Designing a nanobody against a Burkholderiales acyl-CoA dehydrogenase

This mostly helical site mixes charged side chains with small nonpolar ones. A binder must cover the nonpolar surface without stranding charges or hydrogen-bonding groups away from water. The target is an acyl-CoA dehydrogenase from Burkholderiales, possibly just one domain of it. Every structure and every shift in binding described here comes from prediction, not measurement.

Target sequence: MPHKRFTTLEQDQLEWISRFADRLRLEQPAFADENRSHEANEIARSLWEQPDWRVLDPHAAAERWIEQQAAH

Starting nanobody: QVQLVESGGGLVQAGGSLRLSCAASGRTFSIYSMAWFRQAPGKEREFVAAVKWTGIIYYADSVKGRFTISRDNAKNTVFLQMNSLKPEDTAVYYCAAYLPYDSSRRSSSHEYWGQGTQVTVSS

Folding the sequences together gives this model.
Amino acid sequence: MPHKRFTTLEQDQLEWISRFADRLRLEQPAFADENRSHEANEIARSLWEQPDWRVLDPHAAAERWIEQQAAH
Amino acid sequence: QVQLVESGGGLVQAGGSLRLSCAASGRTFSIYSMAWFRQAPGKEREFVAAVKWTGIIYYADSVKGRFTISRDNAKNTVFLQMNSLKPEDTAVYYCAAYLPYDSSRRSSSHEYWGQGTQVTVSS
């Protein structure tokens, strides 16, 4: 049985942002570009402020964000 | 596949209390993050409260101090205790479940919603 970790609110935010941004850079080559790599973190921070996004698994959130961009 | 059934809604006077329940089907409830949202007629759905699978809890500012979210993993159930209710709390309340990422699923298959339960707070 995997051991459950208890994290602070700040740790939850930082982990969420990091995981979202890492997934976005992995799936979207433009964000792997050195000049645009920080934009993935900026997107994640903006979405974190929205409760509808914050509750999602951050990798699932990144996939959703990518899908929404492709639909536009 | 997750099915969610809300209960406990009803009509209550301002200042009163209600306790909402959301029973979830499926295995491994403890890995879900659970949330309550609400939607009043003619308004956008708004966040109320969440308990993440890690145990971290979030509340909307409008309900802090009045509402308490909790979960009972043995019963596959999340609760919303609503105290000091106000007419502006009148809405349909929805339960939502959020699954861990699984690359074999579409992004929309990582969240599930109940049908909602009506809460009406009279003055």

Residues are numbered sequentially along each chain, not by an antibody scheme. Each candidate is made from and compared with the parent, the best design so far. Changes always refer to the binder, whose variable loops are CDR1, CDR2 and CDR3.

1. Tyr98 in CDR3 rests against the target's Val55 and Leu56. Does Y98P hurt binding? Yes, it is predicted to hurt badly, and the parent stays. No reliable bound arrangement emerges. Proline removes the aromatic ring and restricts the backbone, either of which could unsettle the loop.

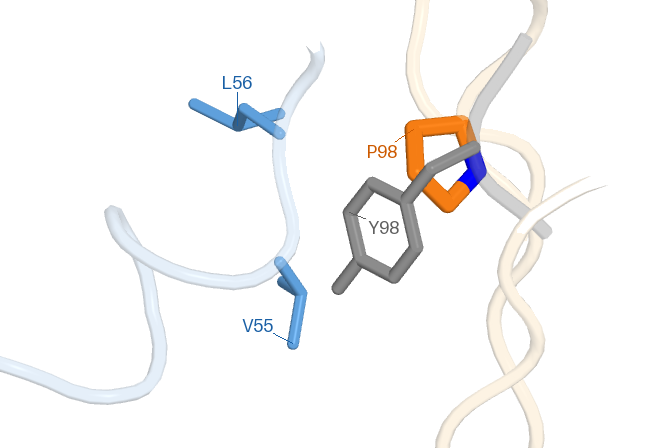
Y98P is overlaid on the parent's pose near the target's Val55 and Leu56, with the old side chain gray, the new one orange and target residues blue. In every panel, a dashed line is a polar contact in that particular model; only those that persist from model to model count as bonds in the text.

2. Tyr58 in CDR2 touches the target's Leu9, Trp48 and Arg54 and hydrogen-bonds to its Asp12. Is binding diminished in the Y58F variant? No, predicted binding is enhanced, and this becomes the parent. Phe58 lies against the target's Pro51, Arg54 and Val55. Losing the hydroxyl apparently frees the ring to settle on nonpolar surface, repaying the lost hydrogen bond.

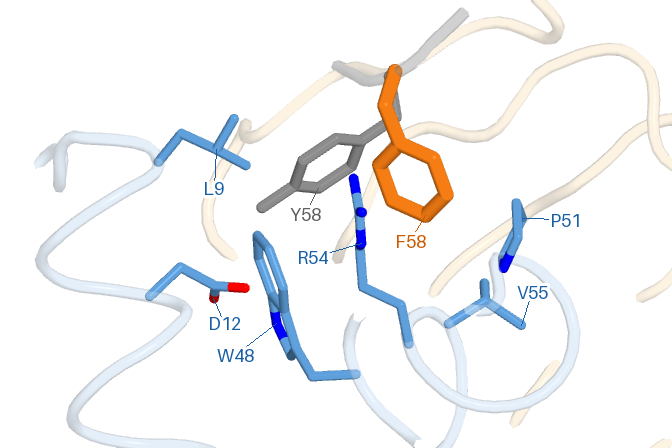
Y58F is shown with the target's Leu9, Asp12, Trp48, Pro51, Arg54 and Val55.

3. His110 in CDR3 contacts the target's Ala60. How does H110P alter recognition of the target? Modelled recognition worsens sharply, and the change is dropped. The binder has no dependable placement. So modest a contact hardly explains this, and proline may instead distort CDR3.

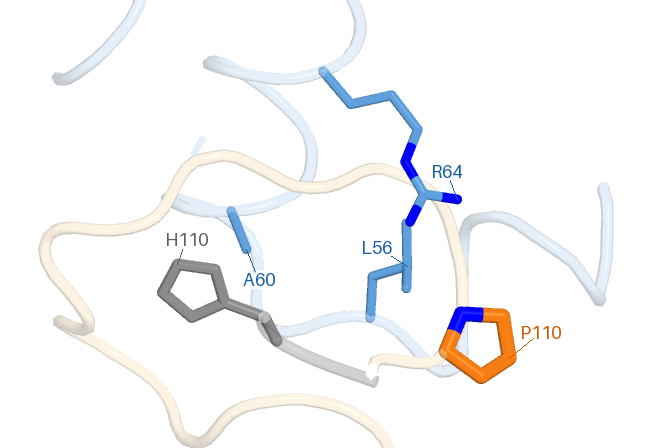
H110P is overlaid on the parent's pose near the target's Leu56, Ala60 and Arg64.

4. Tyr98 covers the target's Val55 and Leu56, while Ser107, also in CDR3, touches the target's Glu63 and hydrogen-bonds to its Glu67. Should Y98Q with S107A be considered a gain-of-binding variant? No, it loses much of its predicted binding and is set aside. No trustworthy complex forms. Glutamine is a polar substitute for a ring, and alanine lacks serine's hydroxyl, but their effects cannot be separated.

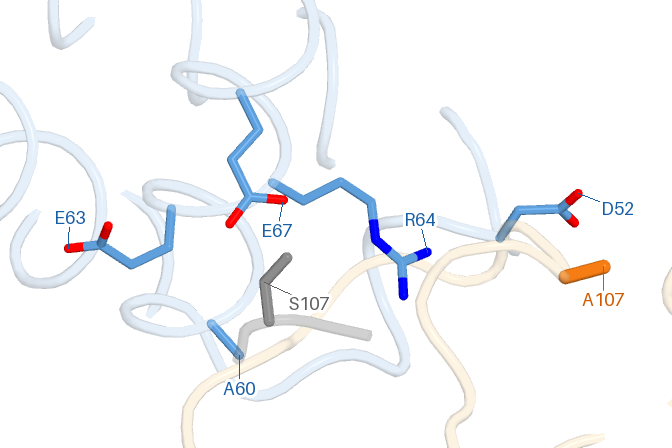
S107A is overlaid on the parent's pose near the target's Glu63, Arg64 and Glu67.

5. The binder's Phe58 sits on the target's Pro51, Arg54 and Val55. Does F58P hurt binding? Yes, the computed loss is large, so phenylalanine stays. The proline makes no lasting contact, and the binder's Lys52 stops packing against the target's Asp12. Losing the ring and constraining the backbone probably disturbs this part of CDR2.

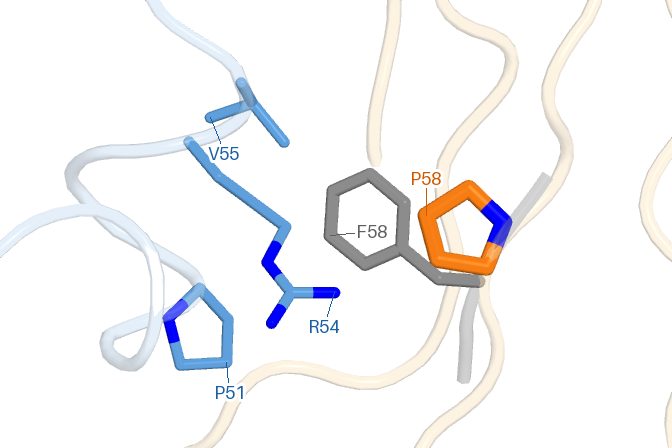
F58P is shown with the target's Pro51, Arg54 and Val55.

6. Tyr98 meets the target's Val55 and Leu56. Is binding diminished in the Y98L variant? Yes, predicted binding falls, and the parent is kept. Leucine reaches the same residues, but the binder's Phe37 loses the target's Asp52, and its Tyr101 loses the target's Arg23. A branched side chain may support the surrounding interface less well than a flat ring.

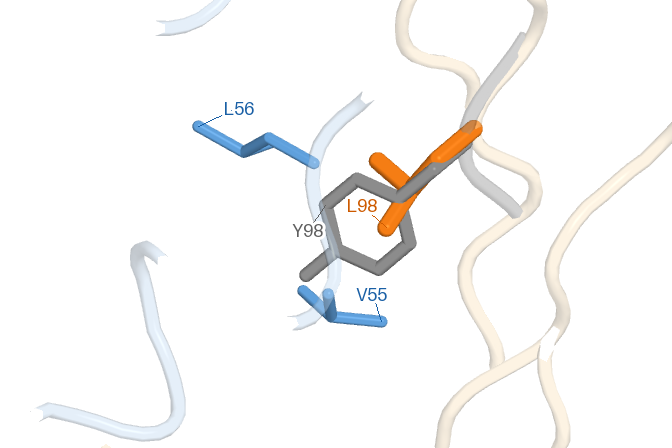
Y98L is shown with the target's Val55 and Leu56.

7. In CDR3, Pro100 grazes the target's Asp57 and His110 touches its Ala60. How does P100V with H110K alter recognition? Predicted recognition worsens, and neither change is kept. Val100 presses against Asp57, but Lys110 finds no stable partner, and the binder's Tyr101 loses its backbone hydrogen bond to Asp57. Either change could have displaced the loop.

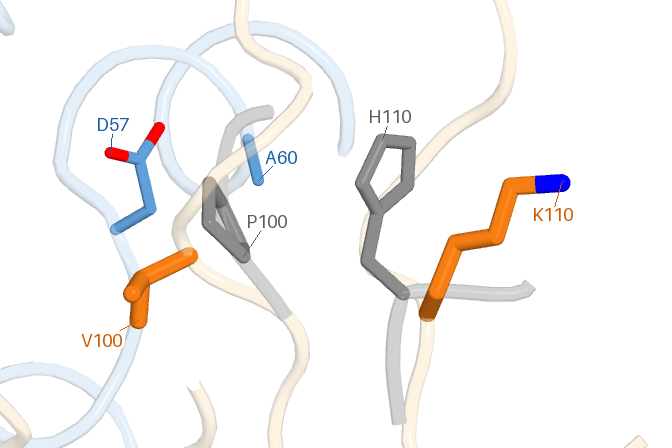
P100V and H110K are shown with the target's Asp57 and Ala60.

8. Thr54 in CDR2 only brushes the target's Arg5, Thr7 and Asp12, while Tyr98 lies on its Val55 and Leu56. Should T54K with Y98P be considered a gain-of-binding variant? No, it loses binding in the model, and the parent stands. Lys54 forms a salt bridge with the target's Glu15, Pro98 retains tyrosine's partners, and the binder's Tyr32 reaches the target's Val55, Leu56 and Asp57. However, the binder's Ile56 and Tyr101 lose packing against the target's Leu9 and Asp57, respectively. Proline can evidently be accommodated here, but the new contacts seem not to repay the losses.

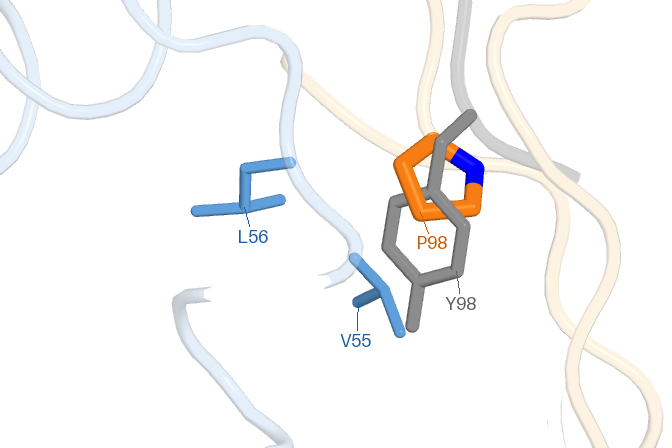
Y98P is shown with the target's Val55 and Leu56.

9. Phe58 spans the target's Pro51, Arg54 and Val55. Does F58M hurt binding? Yes, it is predicted to, and the change is discarded. Methionine keeps Arg54 and Val55 but misses Pro51. A flexible nonpolar chain probably covers this patch less completely than a ring.

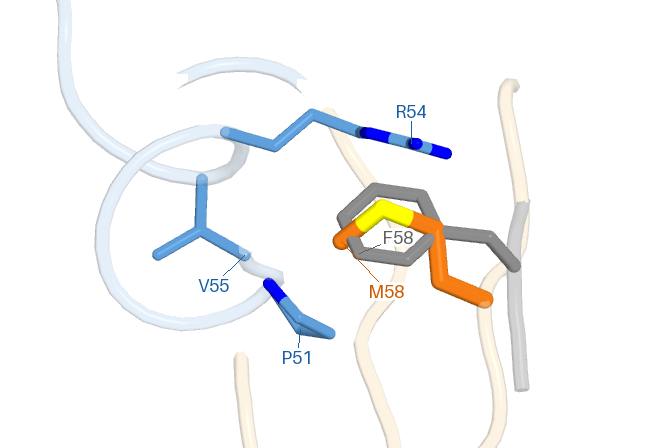
F58M is shown with the target's Pro51, Arg54 and Val55.

10. Tyr98 contacts the target's Val55 and Leu56, and Ser107 touches its Glu63 and hydrogen-bonds to its Glu67. Is binding diminished in the Y98F plus S107R variant? No, computed binding is enhanced, and both changes enter the parent. Phe98 keeps the same partners, while Arg107 has no persistent contact. A ring without a hydroxyl may suit this nonpolar patch, though this candidate alone cannot assign the credit.

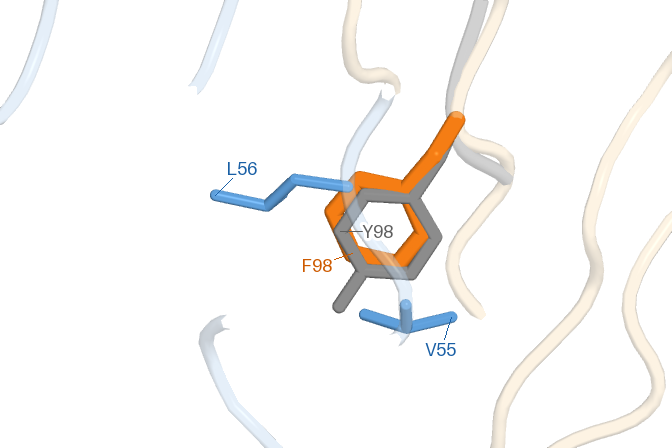
Y98F is shown with the target's Val55 and Leu56.

11. Phe58 leans on the target's Pro51, Arg54 and Val55. How does F58Q alter recognition? Predicted recognition worsens greatly, so the parent is retained. Glutamine touches and hydrogen-bonds to Arg54 but leaves Pro51 and Val55. The binder's Ala50 also loses Val55, while its Arg107 meets the target's Glu67. A hydrogen bond appears to be a poor exchange for the ring's nonpolar coverage.

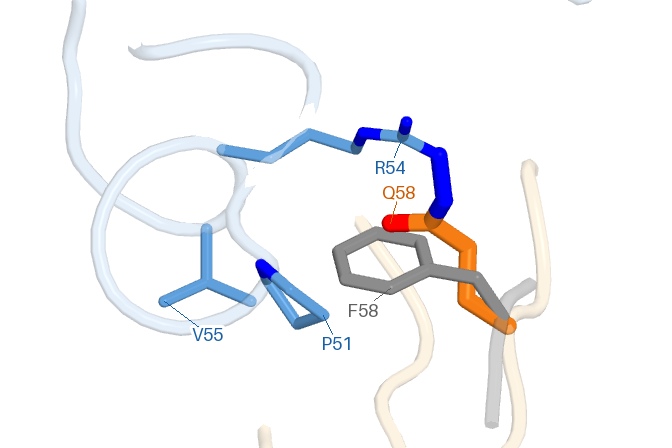
F58Q is shown with the target's Pro51, Arg54 and Val55.

12. Gly55 in CDR2 has no regular contact with the target. Should G55Q be considered a gain-of-binding variant? No, the predicted effect is neutral, and glycine stays. Glutamine finds no consistent partner either, and probably remains in water.

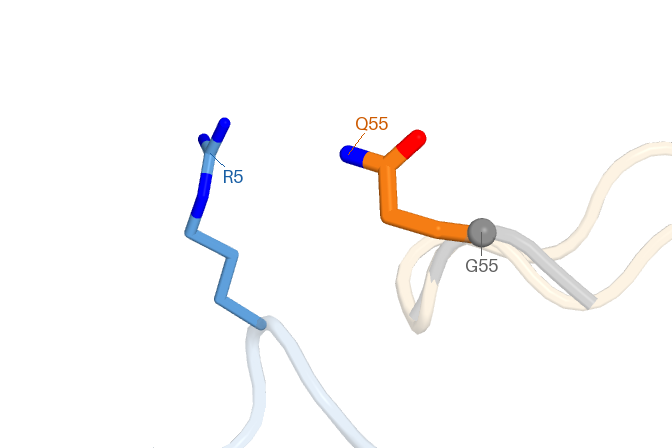
G55Q is shown with the target's Arg5.

13. Arg107 makes no lasting target contact in this parent. Does R107G hurt binding? No, modelled binding is essentially unchanged, and the parent keeps arginine. Glycine also stays clear of the target. The arginine side chain thus seems dispensable here, which points toward Y98F as the source of the gain in candidate 10, although losing serine could have contributed.

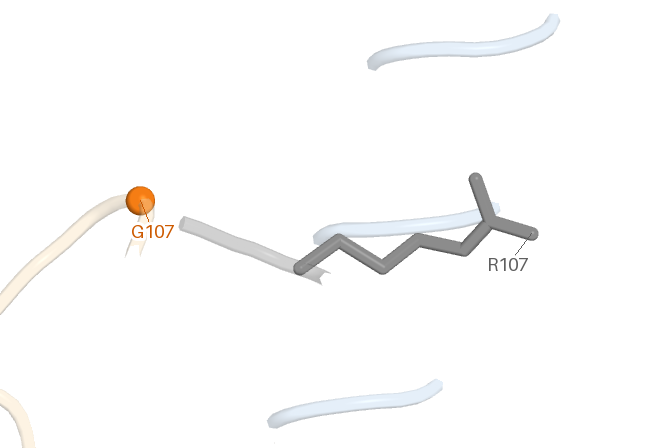
R107G is shown with the parent overlaid on the new pose and no target residue near enough to draw.

14. Ser33 in CDR1 skims the target's Val55, and Phe58 covers its Pro51, Arg54 and Val55. Is binding diminished in the S33W plus F58W variant? Yes, severely in the prediction, and both changes are dropped. No convincing bound position is found. Two bulky rings near Val55 may crowd the interface, but neither can be blamed individually.

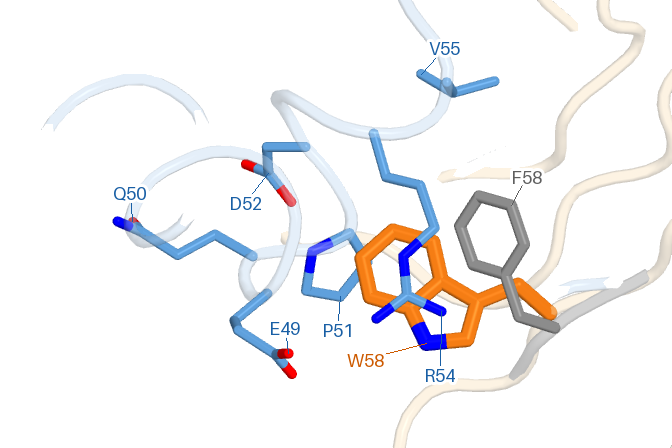
F58W is overlaid on the parent's pose near the target's Pro51, Asp52, Arg54 and Val55.

15. Pro100 makes only glancing contact with the target's Asp57. How does P100L alter recognition? Predicted recognition improves, making this the parent. Leu100 itself still only grazes Asp57, but Tyr32 in CDR1 now lies along the target's Val55, Leu56 and Asp57, while the binder's Ala50 loses Val55. The benefit is probably indirect, with leucine letting the loops settle differently. Similar Tyr32 contacts arose in candidate 8, so they alone do not guarantee a gain.

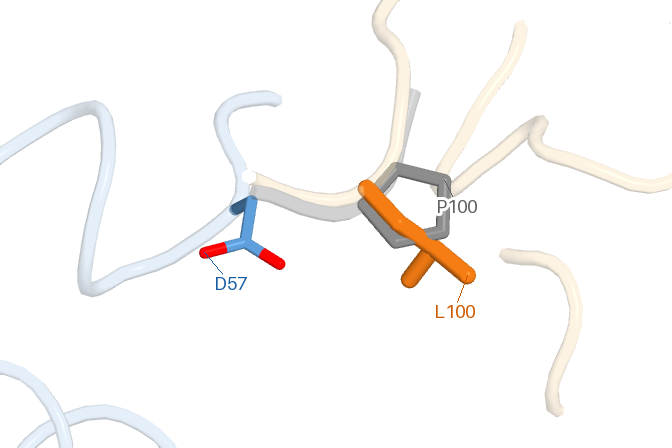
P100L is shown with the target's Asp57.

16. Phe98 covers the target's Val55 and Leu56. Arg107 now forms a salt bridge with the target's Glu67 and lies against its like-charged Arg64. Should F98L with R107A be considered a gain-of-binding variant? No, the predicted loss is large, and the parent stays. Leu98 keeps only Val55, Ala107 has no firm contact, and the binder shifts: its Tyr32 leaves the target's Val55 through Asp57, and its Trp53 meets the target's Pro2 and His3. Ring loss is a plausible cause, given candidate 6, but the missing salt bridge may matter too.

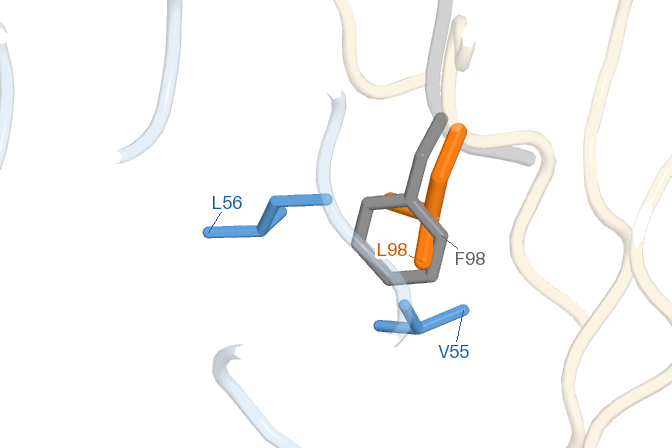
F98L is shown with the target's Val55 and Leu56.

17. Ala35 in CDR1 just reaches the target's Val55. Does A35V hurt binding? No, computed binding is about the same, and the change is not adopted. Valine makes fuller contact with Val55, perhaps adding little because that residue is already well covered.

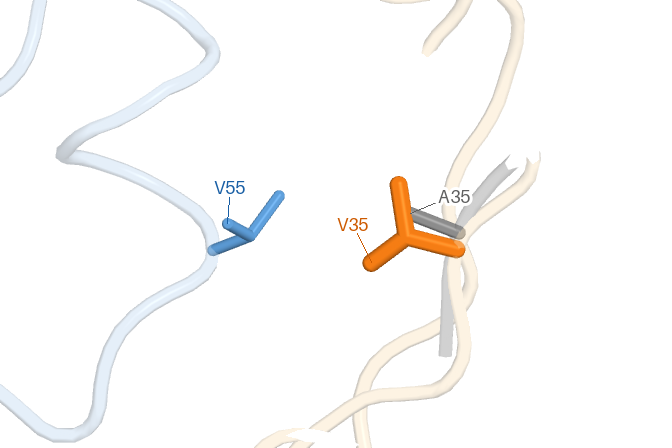
A35V is shown with the target's Val55.

18. Lys52 in CDR2 lies against the target's Asp12 and Arg54, forming a salt bridge with the first and a hydrogen bond to the backbone of the second. Leu100 brushes the target's Asp57. Is binding diminished in the K52N plus L100S variant? Yes, predicted binding drops steeply, and the parent is kept. The complex cannot be placed with confidence. Asparagine lacks lysine's reach and charge, while serine may undo leucine's benefit, so either could be responsible.

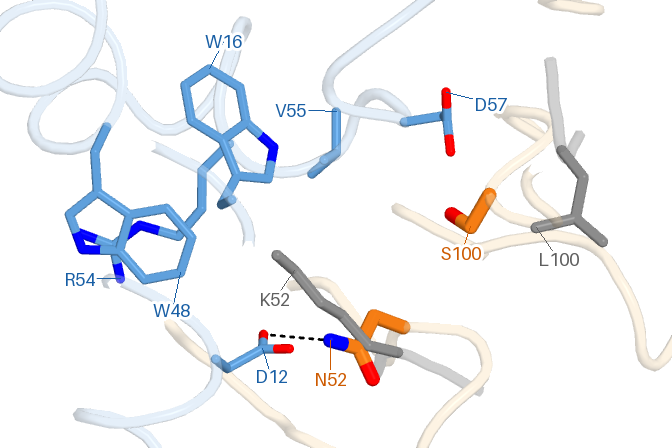
K52N and L100S are shown with the target's Asp12, Trp16, Trp48, Arg54, Val55 and Asp57.

19. Tyr32 runs along the target's Val55, Leu56, Asp57 and Pro58, while Arg107 touches its Arg64 and pairs with its Glu67. How does Y32G with R107G alter recognition? Modelled recognition worsens, and neither change is kept. Neither glycine holds a contact, though the binder's Ser33 meets Val55 and its Trp53 meets Leu56 and Asp57. Losing the tyrosine ring is a likely cost, but R107G was neutral only in a parent where arginine had no partner, so it may contribute.

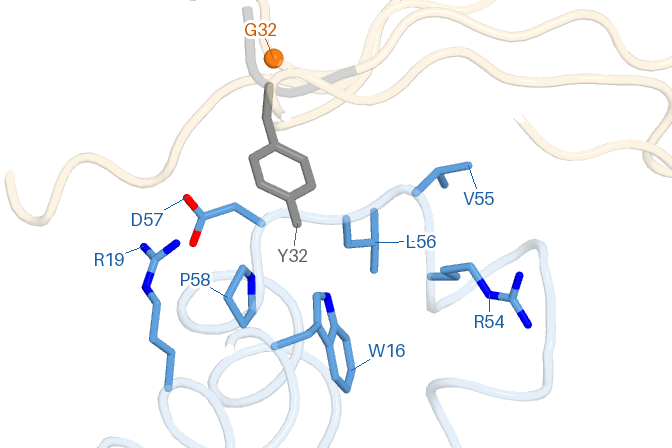
Y32G is shown with the target's Arg54, Val55, Leu56, Asp57 and Pro58.

The best design is candidate 15, which carries Y58F, Y98F, P100L and S107R. It is predicted to bind far better than the starting nanobody, with a confidently modelled interface.

Final sequence: QVQLVESGGGLVQAGGSLRLSCAASGRTFSIYSMAWFRQAPGKEREFVAAVKWTGIIFYADSVKGRFTISRDNAKNTVFLQMNSLKPEDTAVYYCAAFLLYDSSRRRSSHEYWGQGTQVTVSS

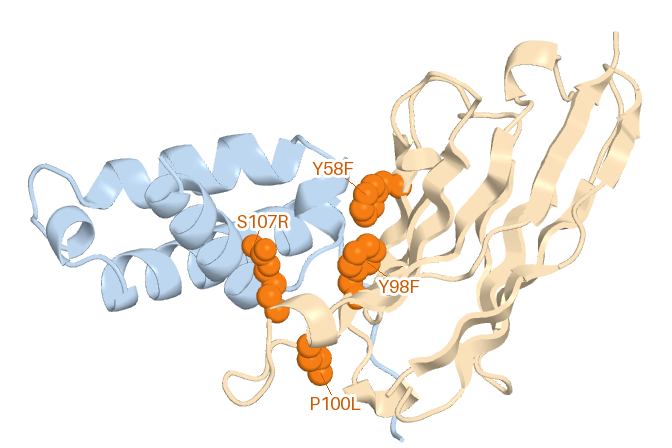
The final complex is shown with the target pale blue, the binder pale orange and the side chains that differ from the start as orange spheres.

The predictions favor aromatic coverage of the target's stretch from Pro51 to Pro58, centred on Val55. Phenylalanine is the best residue tried at binder position 58, against the target's Pro51, Arg54 and Val55. A ring also suits position 98, against Val55 and Leu56, with phenylalanine the likely preference. Leucine at 100 seems to help indirectly, alongside the binder's Tyr32 ring lying on the same stretch.

Polar contacts surround this core. The binder's Lys52 pairs with the target's Asp12, its Tyr101 backbone bonds to the target's Asp57, and its Glu111 pairs with the target's Arg64. These are sensible to preserve, though none is tested alone. Arginine at binder position 107 can reach the target's Glu67, but its value is uncertain, and the changes tried at binder positions 35 and 55 bring no predicted gain.

The predictions disfavor replacing the rings at binder positions 58 and 98 with aliphatic or amide side chains, placing proline at 58, 98 or 110, and installing tryptophan at 33 and 58 together.